Student: What are we starting from, and how does it sit on the target?

Target: MLIDTLIDLEQSLHFDKRNNREWLESILHPDFKEIARSGRMVTRAETIESLANEMSPQPLLSFDYRLALVEEKCALLNYQTSQVDGSQAALRASMWVLTDAGHWQLFFHQGTPTAEVD

Starting binder: GESIEEELRRIVEEYEDDPEALEEALLALAASVDSEEMEEAAAEIARKYAKDPKKMRTLLRIFRRVLRKLQ

Predicted starting complex, target first:
Amino acid sequence: MLIDTLIDLEQSLHFDKRNNREWLESILHPDFKEIARSGRMVTRAETIESLANEMSPQPLLSFDYRLALVEEKCALLNYQTSQVDGSQAALRASMWVLTDAGHWQLFFHQGTPTAEVD
Amino acid sequence: GESIEEELRRIVEEYEDDPEALEEALLALAASVDSEEMEEAAAEIARKYAKDPKKMRTLLRIFRRVLRKLQ
């Protein structure tokens, strides 16, 4: 199912593969941008450098995924993240686009801090 | 021997339908391991439930309680 495919891709950014520069360059759309939990706009190059140079990456758990297929080649994925102890909770939105070659790439991401984790 | 992650996975699979037993078994494991190792193993196991929100929420609630007691 498409949602399972996008969850797997999203999780590749939360765990082991997020430090792999080649992977990041393959999965991030050329025009990728994100809004960090701090409220700062972050460019594709900044995201790649930050993740590839992360010294002590902490696992980021993600759950409660919801998929909206905006159109055939454009998907909105909403979900929640936190550390395993519940800290650093955030609500997230990711826009995935399907390339002509048949690969999904992350076009936009935003994380918003939340005070409530159940 | 068996890694902390492997032992944790086995416990979670064995007790996934019994939250009280799961918590007791995890507390016993946590008493014998470093809190950072426990936290890393718990995160690795929990990520496998990203597609099952009910089990994920139950698991995270239990992990939070167990990890909080290690602090």

Tutor: The target is a DUF4440 domain-containing protein from Enterobacterales, and the design is a 71-residue helical minibinder. Its third and fourth helices lie across target residues P59 to D64 and the V84 to G86 loop, while the binder loop between them reaches the target's D4, I7 and D8. All structures and binding effects here are computed predictions, not laboratory measurements. Each step is compared with the parent, the best design so far.

Student: The first mutation is R64G. In helix 4, R64 lies against the target's D85, G86 and V117. What happens?

Tutor: The design ranks far worse, and no reliable bound arrangement emerges. Glycine probably costs both helix stability and a positive side chain near acidic residues.

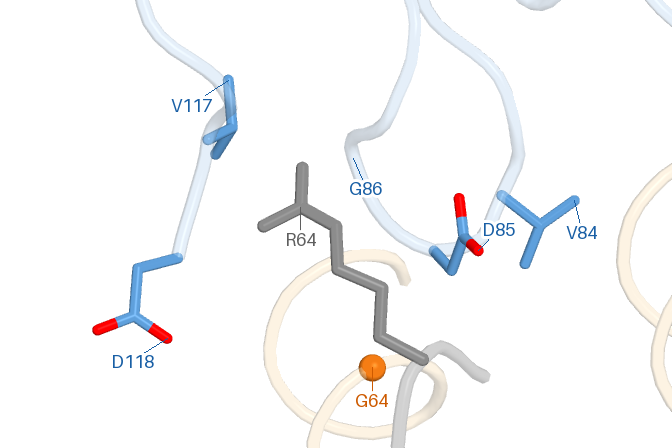
R64G near the target's D85, G86 and V117, with the old side chain gray, the new one orange and target residues blue. Throughout, dashed lines are the polar contacts of just the one model drawn; only those that persist from model to model count as bonds in the text.

Student: What about L60V in the same helix, where leucine touches the target's F63 and V84?

Tutor: Predicted affinity is higher, so this becomes the parent. Valine keeps target F63 and trades V84 for L61, while binder E39 and A46 lose their contacts with V84 and L61, respectively. A shorter hydrophobic side chain may seat the helix more comfortably.

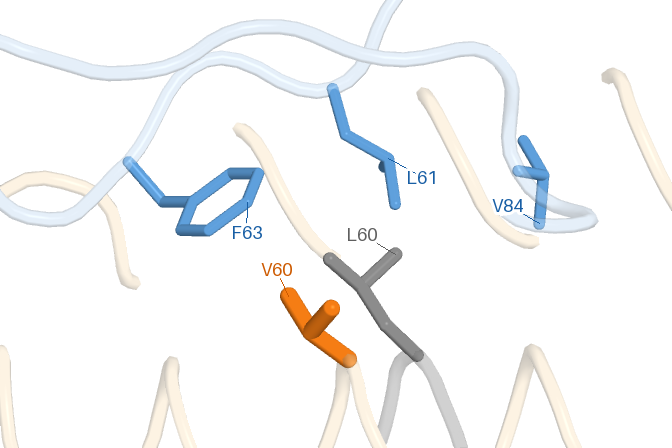
L60V beside the target's L61, F63 and V84.

Student: Next is R64K. In this parent, the arginine rests on the target's D85 and G86.

Tutor: It ranks better and is carried forward. Lysine retains those contacts and adds a hydrogen bond to the backbone of target V117. It preserves the charge and reach that glycine lacks, and its smaller tip may fit better than arginine's.

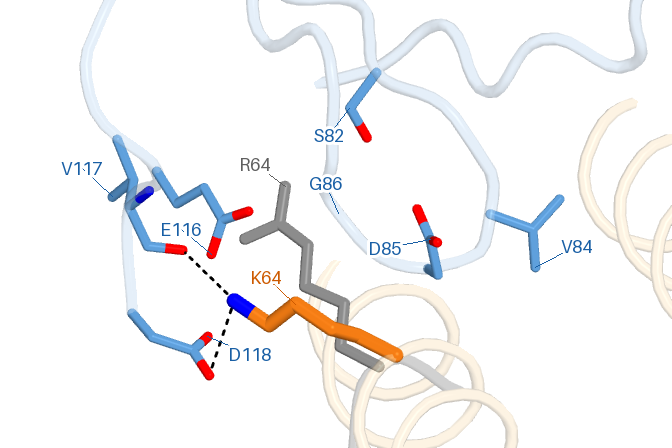
R64K among the target's D85, G86, V117 and D118.

Student: And A43V, where the helix 3 alanine meets target P59?

Tutor: The ranking is about the same, so alanine stays. Valine reaches the target's F15 and L60 as well as P59, but the wider contact brings no evident benefit.

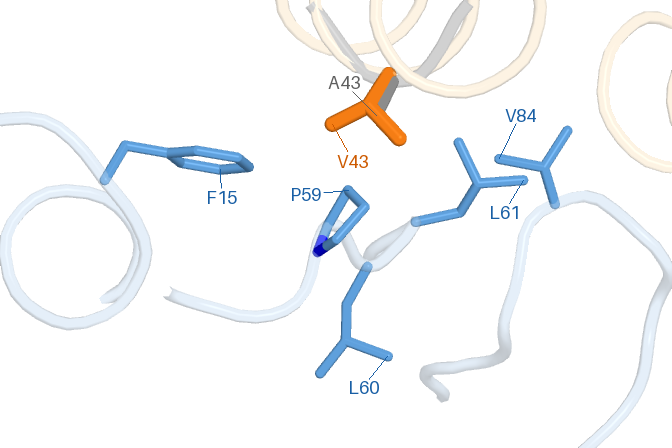
A43V facing the target's F15, P59 and L60.

Student: R57 in helix 4 forms a salt bridge with target D64. How does R57S fare?

Tutor: It is a far poorer predicted binder, with no dependable placement on the target. Serine is short and uncharged, which suggests that the salt bridge helps anchor the helix.

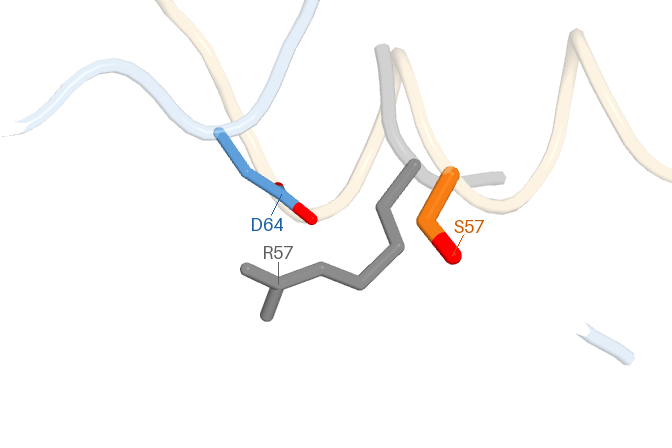
R57S opposite the target's D64.

Student: E39 in helix 3 sits near target D85, another negative charge. What does E39F do?

Tutor: Predicted affinity is much lower. Phenylalanine lies against the target's V84 and D85, and binder V60 gains target V117, but binder K51 loses target D4. The rigid ring may shift the binder, outweighing any relief from repulsion.

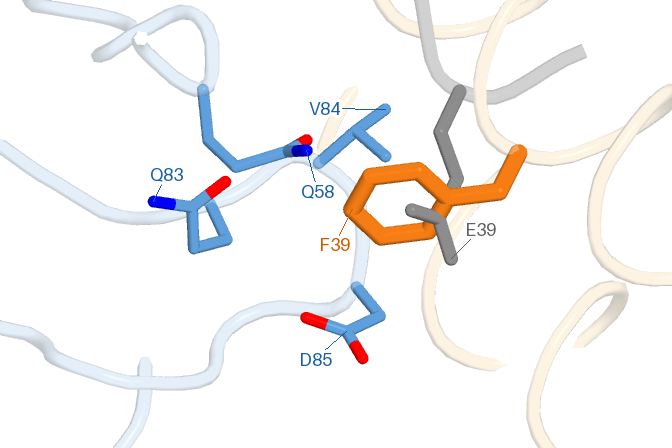
E39F by the target's V84 and D85.

Student: Then A50H. This loop alanine only grazes the target's I7, Q11 and Y65.

Tutor: That ranks far worse. Histidine presses against I7 and Q11, and some contacts appear elsewhere, but binder K51 loses target I7 and binder V60 loses target L61. The ring probably needs more room than this spot offers.

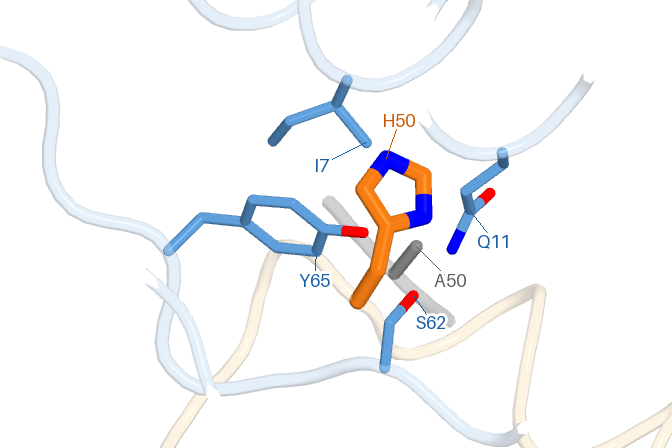
A50H near the target's I7, Q11 and Y65.

Student: What of L67F, where the helix 4 leucine covers the target's V84 and D85?

Tutor: It is predicted to bind more tightly and becomes the parent. Phenylalanine covers the same residues, while binder K64 gains a backbone-to-backbone hydrogen bond with V84. Binder F63 moves from V84 to target L61, and binder E39 is no longer close to D85. The broader side chain may settle the helix against this loop.

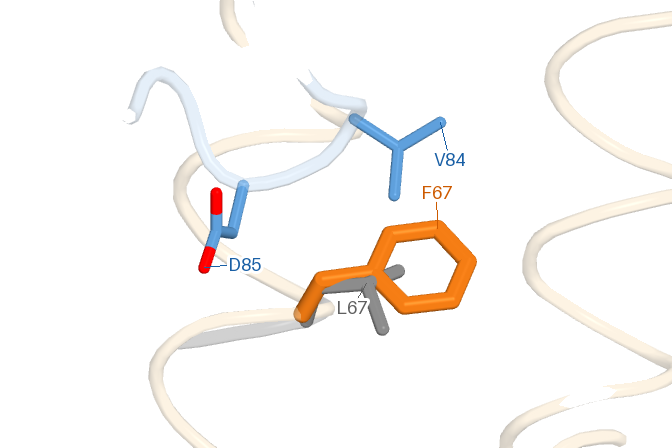
L67F against the target's V84 and D85.

Student: A43V comes up again on this new parent, with alanine still touching target P59. Any difference?

Tutor: Predicted affinity is again essentially unchanged. Valine adds the target's F15 and L60 as before, so the position seems merely to tolerate it. Alanine stays.

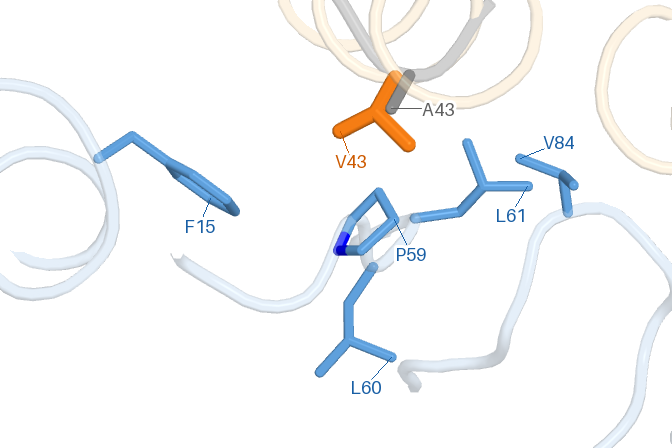
A43V on the new parent, near the target's F15, P59 and L60.

Student: How about A46H in helix 3, where alanine now just brushes target L61?

Tutor: The result is a poorer predicted binder. Histidine contacts L61 and binder R47 gains target Q11, but binder F63 loses L61. The partly polar ring may be displacing a better hydrophobic partner.

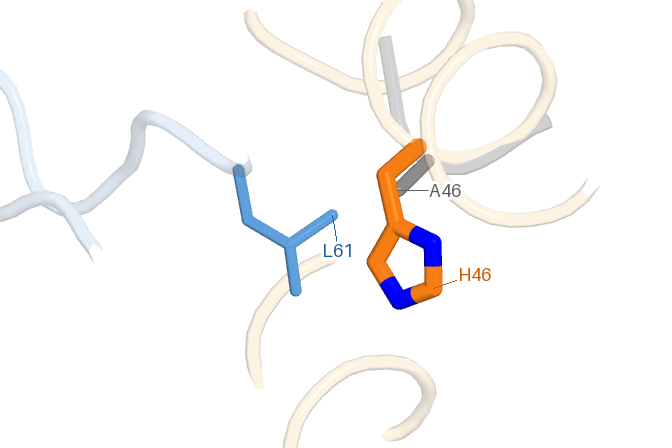
A46H next to the target's L61.

Student: E39 now rests on target V84. Does reversing its charge with E39R matter?

Tutor: The design ranks about level with the parent, which is retained. Arginine keeps V84 and forms a salt bridge with target D85, perhaps too exposed to add much. Since both flexible, charged residues are tolerated, phenylalanine's trouble on the earlier parent may lie in its shape.

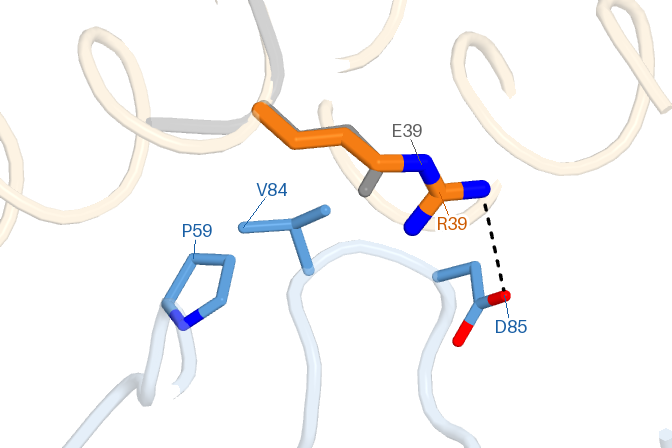
E39R beside the target's V84 and D85.

Student: The loop residue K51 touches the target's D4 and I7 and makes a salt bridge with D8. What comes of K51H?

Tutor: There is no real change in predicted affinity, and lysine stays. Histidine still touches D4 and I7 and hydrogen-bonds to D4 and D8, which plausibly makes up for the salt bridge.

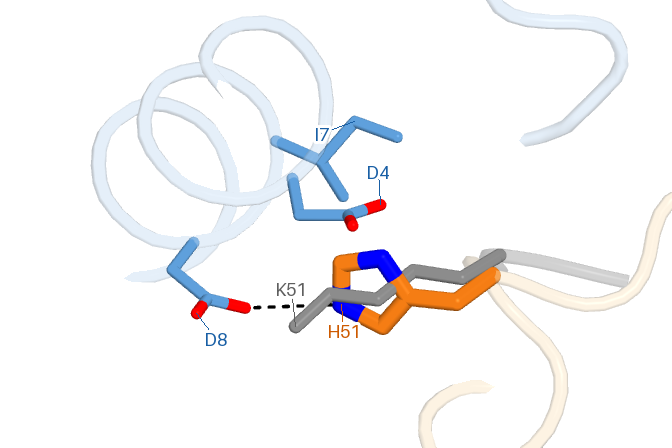
K51H among the target's D4, I7 and D8.

Student: And E37D, at a helix 3 position with no lasting target contact?

Tutor: It ranks much the same and is not kept. Aspartate preserves the charge and likewise stays clear of the target.

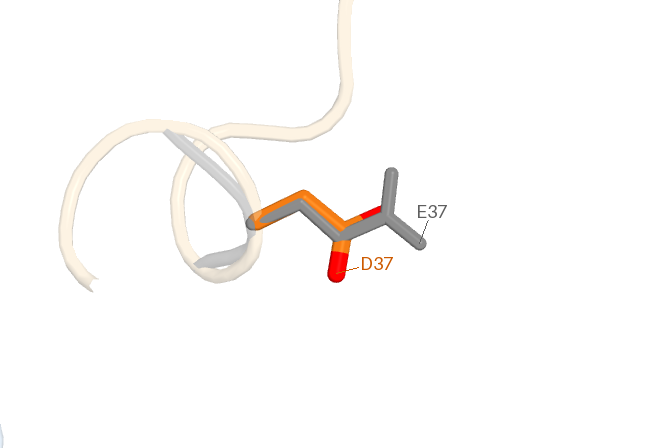
E37D, with no target residue close enough to be drawn.

Student: A30 in helix 2 also makes no consistent contact. What does A30G do?

Tutor: Predicted affinity hardly moves, so the parent stands. Glycine makes no contact either, and any cost to the helix does not show in the ranking.

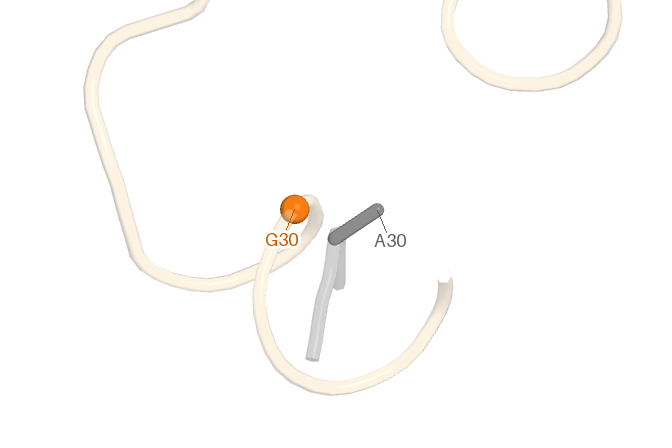
A30G, with no target residue nearby to show.

Student: Now A42I in helix 3, where alanine lightly meets the target's L61 and V84.

Tutor: It is predicted to bind far more weakly. Isoleucine lies against V84 and binder A50 gains target Y65, but binder F63 loses L61, K64 loses its backbone bond to V84, and Q71 loses its hydrogen bond to target D85. The added bulk probably pries helix 4 from its seat.

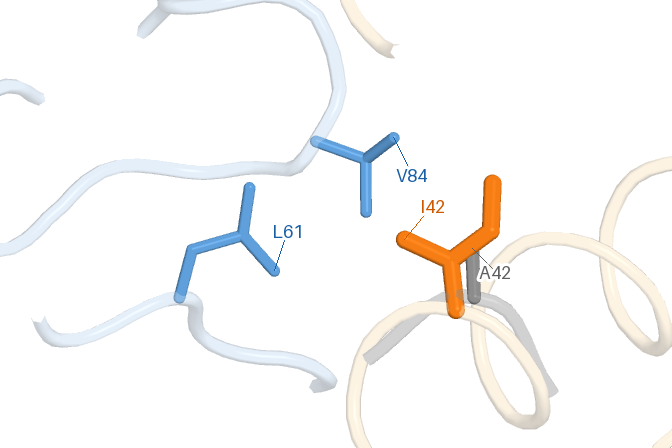
A42I near the target's L61 and V84.

Student: What about Q71K, at the binder's tip, where glutamine makes that hydrogen bond to target D85?

Tutor: It ranks about the same and is not adopted. Lysine finds no stable partner, and binder K64 loses its hydrogen bond to target V117. The contacts don't explain why these losses cost so little.

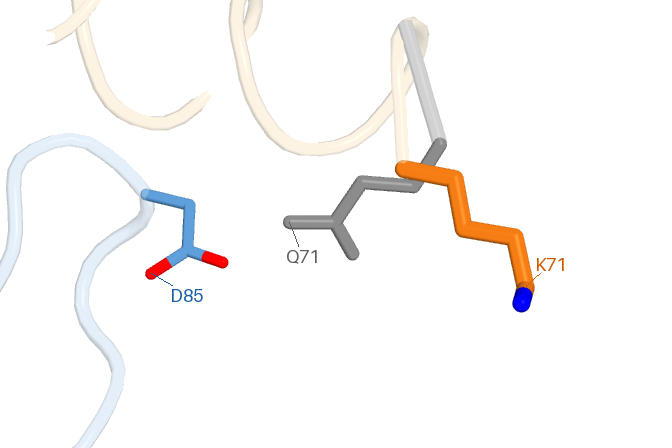
Q71K near the target's D85.

Student: Which design comes out best overall?

Tutor: The one carrying L60V/R64K/L67F, which ranks far better than the start and has a confidently predicted interface.

Final binder: GESIEEELRRIVEEYEDDPEALEEALLALAASVDSEEMEEAAAEIARKYAKDPKKMRTLVRIFKRVFRKLQ

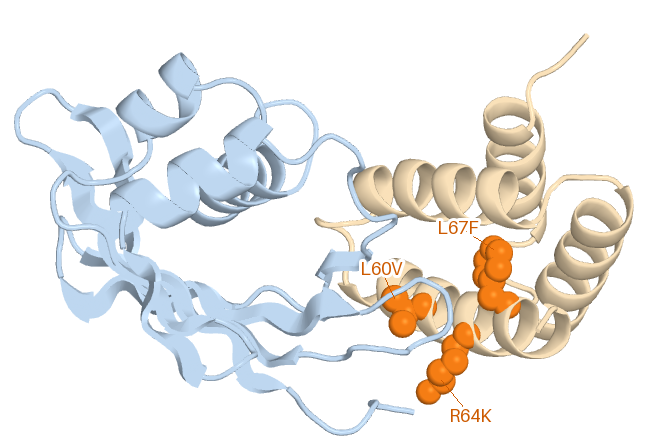
The whole final complex, with the target pale blue, the binder pale orange and side chains that differ from the start as orange spheres.

Student: So what does this target want from a binder?

Tutor: The predictions favor hydrophobic packing flanked by positive charges, mainly along helix 4. They favor a compact valine at binder position 60, against the target's L61 and F63, and an aromatic ring at 67, over V84 and D85. Binder R57 pairs with target D64, and lysine at binder position 64 reaches the target's V84 to G86 loop, V117 and D118. Binder R47 and R68 add salt bridges to the target's D16 and E116, though neither is tested by mutation. At binder position 51, lysine and histidine both suit the target's acidic helix.

The predictions argue against cutting binder residues 57 or 64 down to tiny side chains, placing phenylalanine at 39, or replacing the alanines at 42, 46 and 50 with bulky residues. An added contact is worth little if it unseats the ones around it.